# Shaping a Nanobody Against a DUF2845 Protein

A histidine on one of the target's strands meets three side chains of the starting binder, two of them from its framework. The target is a DUF2845 domain-containing protein from Rhizobacter sp., and the binder is a 117-residue nanobody. All structures and binding effects here come from computation, not experiment.

Target sequence: MRAPRGALLGAAALALAGTGALATAPADGHYDGTLCVTVAAAPASCGAAEVGLSADSLARVRVSDITFQLWLYPSRVSVVVMHGNMQIHEFESAYAWQGPSLQFADVAKNTRYEVRLGERKP

Starting nanobody: EVQLVESGGGLVQTGGSLRLSCTASGSISSFDLIGWYRQVPGTQYELVAGIIGDGRIDYEDSVKGRFTISRDNAKNTLYLQMNSLKPEDTGMYYCAGFWLRYLRRSWGQGTQVTVSS

Predicted starting complex, target first:
């Protein structure tokens, strides 16, 4: 069981409801989901995603031929964005789970990400 | 939206060369990934060559050493120099750019490359 304790330290955009209680990550497995990207005050851009949560603290979020590899450390997530085998971007962020929603940010780019998990696949 | 317009395709003999150009209506440096894709009839698109925002370049294995991607940011133009062309290089070549910030890809209309034996 991994608890995102780092969400208490760096999740300012995600801490509107307060801190102090640990959010439990969803079960490992494969999910249908949605990735939404919000730049500054612009409307979110969203796409259907396939999400894999694995036991070794790796979440993979795939939208079309783009994959976000999320290394979920206790206080921070390391995000690597891939197109096929080519890394196209990387950053680190605080993160938080709110039920089936994982939120993190690329602060340098004023960009917020939300991964919404849907149904767990068999 | 940034429009992409390809040019430079045509018919060429095996061993010949072509230079493809892709002119953008806006800044090509705004893309997180910009590159050339090709589609051989009856197949899926494949990335031929791409440039990412930090300048790193990747090539599909079958074109390494024969094709060279480059860009001129001042002219908002992406190039593909294609040397030592083979019949299997025949296909529709597309310029495409991707914005991670918007989860959006822009495609050009394509330019036909035909390599005769």
């Amino acid at each position: 069981m991994r608890a995102p304790r780092g969400a208490l330290l760096g999740a300012a955009a995600l801490a509107l409801a307060g801190t102090g209680a640990l959010a439990t990550a969803p079960a490992d497995g494969h999910y249908d989901g949605t990735l939404c990207v919000t730049v500054a005050a612009a409307p979110a851009s969203c796409g259907a995603a396939e999400v894999g949560l694995s036991a070794d603290s790796l979440a993979r979020v795939r939208v079309s031929d783009i994959t976000f590899q999320l290394w979920l450390y206790p206080s921070r997530v390391s995000v690597v964005v891939m197109h096929g085998n080519m890394q196209i971007h990387e950053f680190e962020s605080a993160y938080a789970w709110q039920g089936p929603s994982l939120q993190f940010a690329d602060v340098a780019k004023n960009t917020r990400y939300e991964v919404r998990l849907g149904e767990r696949k068999p | 939206e940034v429009q992409l317009v390809e040019s430079g395709g045509g018919l060429v003999q095996t061993g010949g060369s072509l230079r493809l150009s892709c002119t953008a209506s806006g800044s090509i440096s705004s893309f997180d990934l910009i590159g050339w894709y090709r589609q051989v009839p009856g197949t899926q698109y494949e990335l031929v060559a791409g440039i990412i925002g930090d300048g790193r370049i990747d090539y599909e294995d079958s074109v390494k050493g024969r094709f060279t991607i480059s860009r001129d940011n001042a002219k908002n133009t992406l190039y593909l120099q294609m040397n030592s062309l083979k019949p299997e290089d025949t296909g529709m070549y597309y310029c495409a750019g991707f914005w991670l910030r918007y989860l959006r890809r822009s495609w050009g209309q394509g330019t036909q490359v035909t390599v005769s034996s």

Numbering is sequential along each chain, with no antibody scheme. That histidine is target H83, touched by binder L33, Y37 and L47. Each step tests one binder substitution against the incumbent, the best design so far.

## 1. R56Y

In CDR2, R56 hydrogen-bonds to the backbone of target Q87. Is the R56Y variant going to bind the target worse?

Prediction: Yes, worse, so R56 stays. Tyrosine finds no lasting contact, probably because its rigid ring cannot follow arginine's flexible path to the backbone.

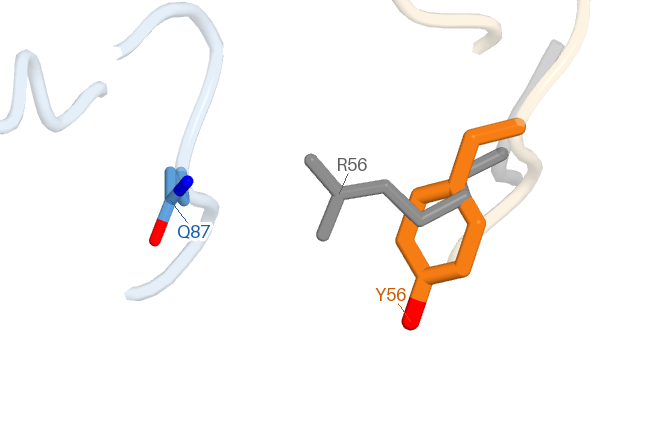
R56Y beside target Q87, with the old side chain gray, the new one orange and target residues blue. Each close-up shows one of several predicted models, with close polar atoms joined by dashes; the text follows the consensus of the predictions, so the two can differ.

## 2. L103F

L103, in CDR3, rests against target L35, V37 and C46. Will the target be bound less tightly after L103F?

Prediction: Yes, less tightly, and leucine is kept. The phenylalanine cannot be placed with confidence. Its ring may be too bulky for this hydrophobic patch.

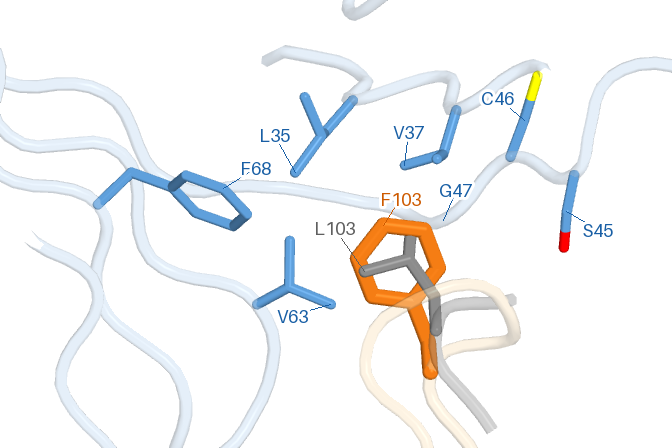
L103F near target L35, V37 and C46.

## 3. R105M

R105 of CDR3 forms a salt bridge with target D65. True or false: R105M would boost the binder's affinity for the target.

Prediction: False; affinity stays about level, and the incumbent stands. Uncharged methionine loses the bridge and only grazes target H83, suggesting that this charge pair contributes little.

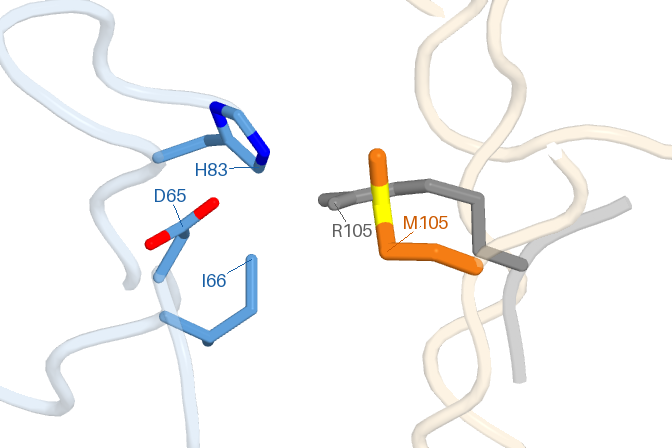
R105M with target D65, I66 and H83.

## 4. I52T

CDR2's I52 lies against target M86 and I88. Is the I52T variant going to bind worse?

Prediction: No, better, and it becomes the incumbent. Threonine reaches both residues with a smaller side chain, so it may relieve crowding.

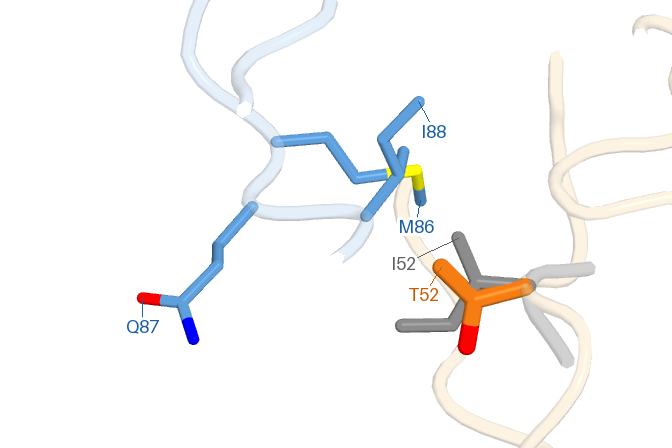
I52T beside target M86, Q87 and I88.

## 5. L103F with T52

With T52 in place, binder L103 still contacts target L35, V37 and C46. Will L103F now loosen the hold on the target?

Prediction: Yes, greatly, so leucine remains. Again the ring has no reliable placement, which points to a local problem of fit.

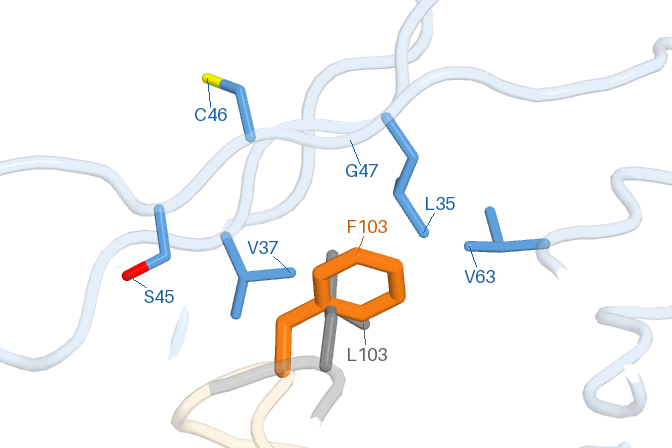
L103F near target L35, V37, C46 and V63.

## 6. D32V

In the incumbent, D32 of CDR1 makes a salt bridge with target K109. True or false: D32V would raise affinity.

Prediction: False; affinity goes down, and D32 stays. Valine touches target I88 but cannot pair with the lysine, a likely cost. Binder F98 also loses target I88, and binder L100 loses target V81.

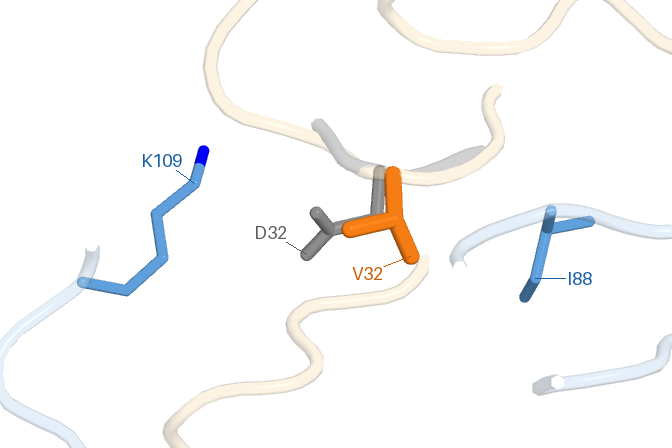
D32V with target I88 and K109.

## 7. Y102D

Y102 in CDR3 only brushes target S45. Is the Y102D variant going to bind worse?

Prediction: No, about equally, and it is not adopted. Aspartate brushes S45 too, while binder R101 loses target V39 and binder L103 loses target C46. Position 102 seems too peripheral to matter much.

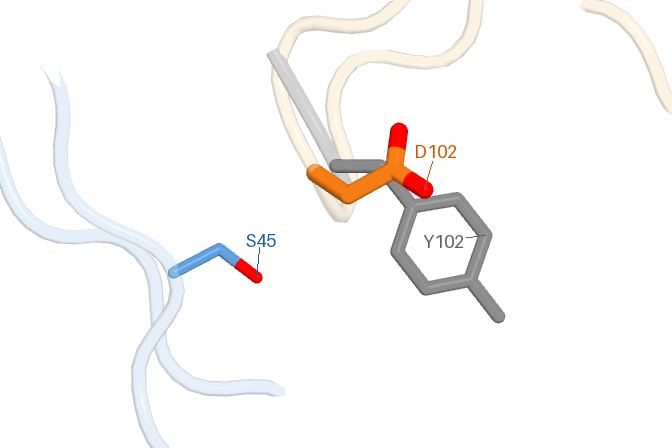
Y102D near target S45.

## 8. D32H

Binder D32 is paired with target K109. Will the target be bound less tightly after D32H?

Prediction: Yes, less tightly, leaving the incumbent in place. Histidine leans on target H89 instead. Like valine, it lacks a negative charge, which appears to be this position's main contribution.

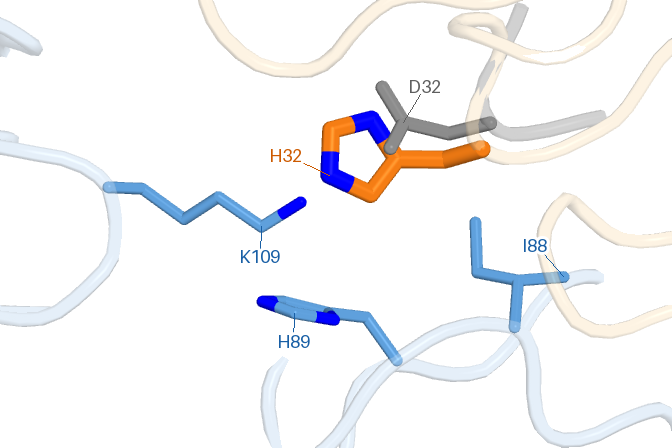
D32H with target I88, H89 and K109.

## 9. L100I

L100 of CDR3 sits against target F68, V81 and H89. True or false: L100I would boost affinity.

Prediction: True, affinity goes up, and I100 is carried forward. Isoleucine keeps those partners and adds target I88 and Y113, while binder L103 gains target F68. Branching closer to the backbone seems to fill this largely hydrophobic hollow better.

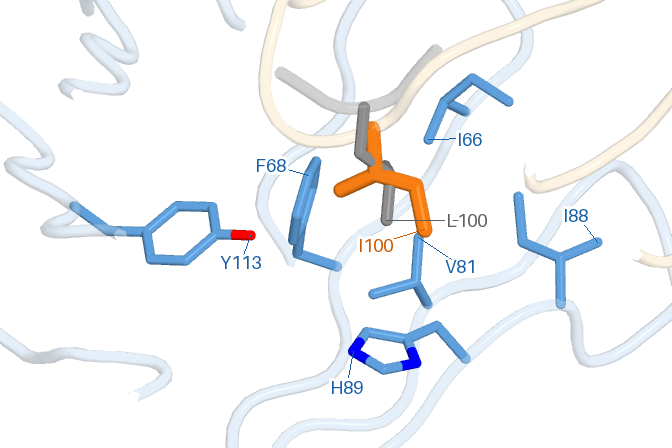
L100I among target F68, V81, I88, H89 and Y113.

## 10. R101G

Next along CDR3, R101 leans on target V39. Is the R101G variant going to bind worse?

Prediction: No, better, making it the incumbent. Glycine only skims target V37, V39 and S45, so contacts do not explain the gain. Perhaps it frees the loop's backbone, or spares a charge from lying against valine.

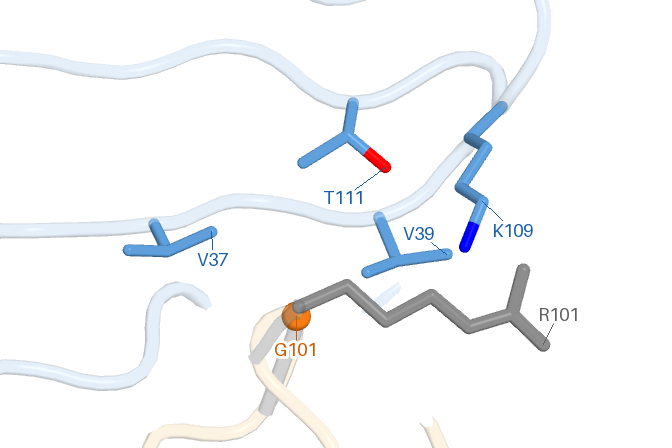
R101G near target V37, V39 and K109.

## 11. T52S

Binder T52 touches target M86 and I88. Will the target be bound less tightly after T52S?

Prediction: No, more tightly, and S52 joins the incumbent. Serine keeps only I88. Binder R56 trades its backbone hydrogen bond for packing against target Q87, and binder R105 loses a hydrogen bond to target H83. A gain despite these losses suggests that smallness matters here.

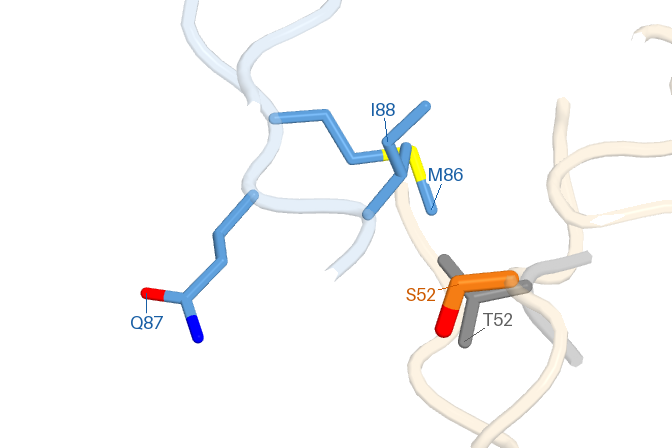
T52S beside target M86, Q87 and I88.

## 12. I51S

I51 in CDR2 has only a glancing contact with target M86. True or false: I51S would strengthen binding.

Prediction: False; affinity holds roughly level, so I51 stays. Serine is just as marginal to M86, and this side chain probably does little at the interface.

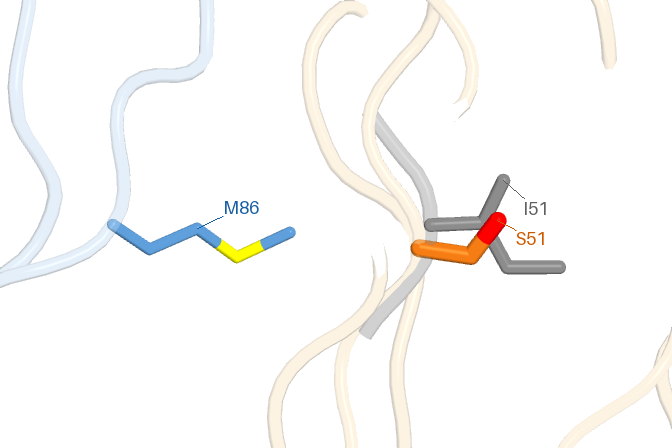
I51S near target M86.

## 13. S52L

Binder S52 rests against target I88. Is the S52L variant going to bind worse?

Prediction: Yes, far worse, and serine is retained. Leucine reaches both M86 and I88 of the target, but binder R56 loses target Q87. The added bulk probably keeps CDR2 from settling in.

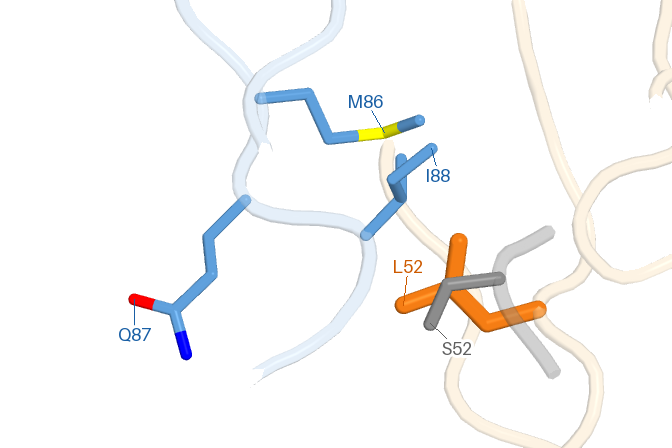
S52L beside target M86, Q87 and I88.

## 14. S52Y

Again the starting point is binder S52, against target I88. Will the target be bound less tightly after S52Y?

Prediction: Yes, much less tightly, so S52 stays. Tyrosine touches target H83, M86 and I88 and hydrogen-bonds to H83, while binder R56 regains its bond to the target Q87 backbone. But binder L33 loses M86 and I88, and binder Y37 loses its bond to H83. The ring seems to win contacts by displacing its neighbors.

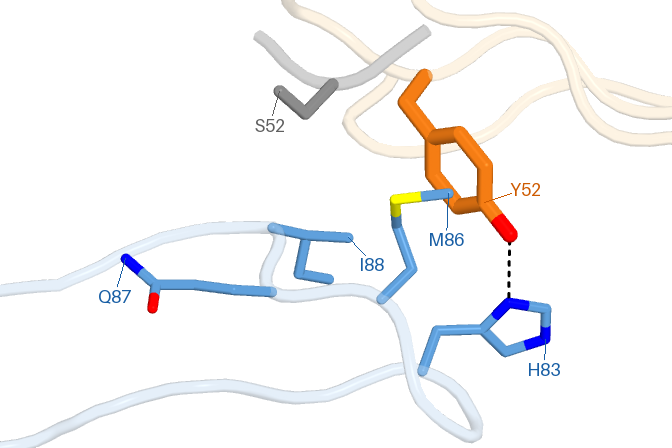
S52Y with target H83, M86 and I88.

## 15. F98L

F98 of CDR3 covers target I66 and I88. True or false: F98L would boost affinity.

Prediction: False; affinity is about unchanged, and F98 is kept. Leucine holds only I66, and binder R105 gains a hydrogen bond to target H83. An aromatic ring appears optional here.

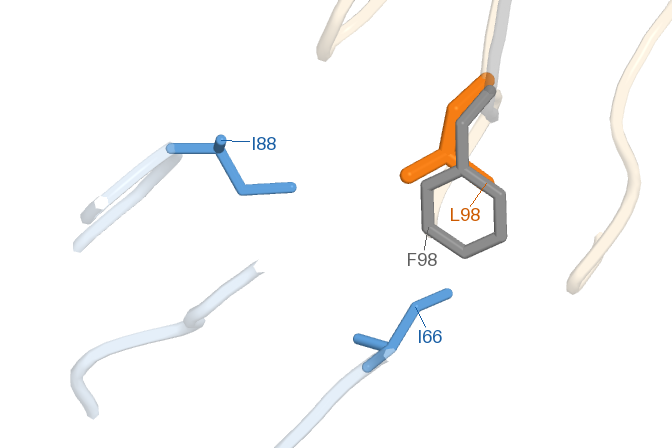
F98L with target I66 and I88.

## 16. G101D

Binder G101 lightly brushes target V37, V39 and S45. Is the G101D variant going to bind worse?

Prediction: Yes, worse, so glycine remains. Aspartate meets V39 and forms a salt bridge with target K109. Binder L103 gains target F68, while binder L33 loses target M86. As with arginine, lost backbone freedom or a charge beside valine may outweigh the contacts.

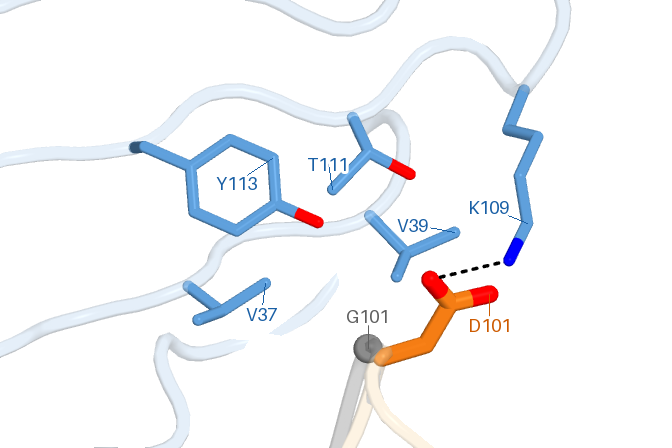
G101D near target V37, V39 and K109.

## 17. Y102S

In the incumbent, binder Y102 now lies against target V39. Will the target be bound less tightly after Y102S?

Prediction: No, about as tightly, and the incumbent stands. Serine merely grazes target S45, while binder L103 gains target F68 and binder R105 hydrogen-bonds to target H83. The tyrosine again looks dispensable.

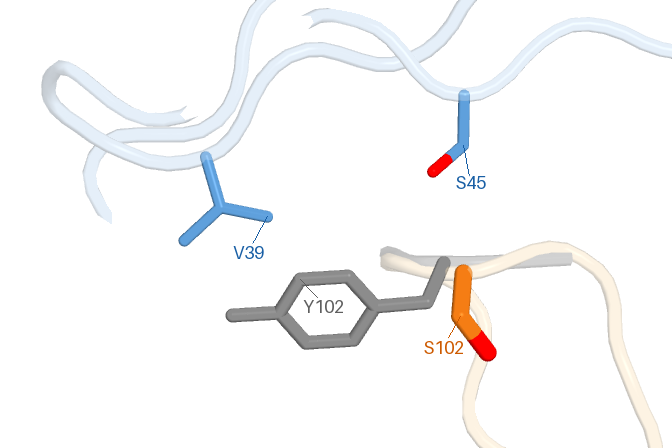
Y102S near target V39 and S45.

## What does this target want from a binder?

The best design carries I52S (by way of threonine), L100I and R101G. It is predicted to bind far better than the start, with a confidently modelled interface.

Final nanobody: EVQLVESGGGLVQTGGSLRLSCTASGSISSFDLIGWYRQVPGTQYELVAGISGDGRIDYEDSVKGRFTISRDNAKNTLYLQMNSLKPEDTGMYYCAGFWIGYLRRSWGQGTQVTVSS

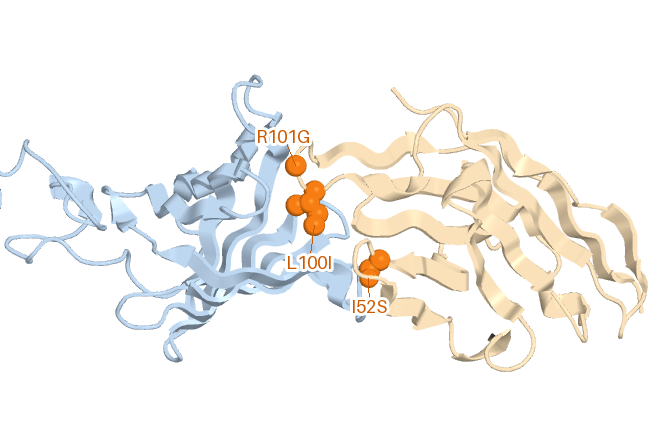
The whole final complex, with the target pale blue, the binder pale orange and side chains that differ from the start as orange spheres.

The predictions favor closely fitted aliphatic side chains on the target's strands: binder I100 against target F68, V81, I88, H89 and Y113, and binder L103 against target L35, V37 and C46. Binder L33, Y37 and L47 surround target H83, and binder D58 meets target M86, though none of these was varied.

They also favor a small residue at binder position 52, glycine at 101, arginine over tyrosine at 56, and aspartate at 32 to pair with target K109. Positions 51, 98, 102 and 105 tolerate the substitutions tried.

What they disfavor is bulk at 52, phenylalanine at 103, arginine or aspartate at 101, and loss of the negative charge at 32. An added hydrogen bond or salt bridge does not by itself improve predicted binding; room to fit appears to matter more.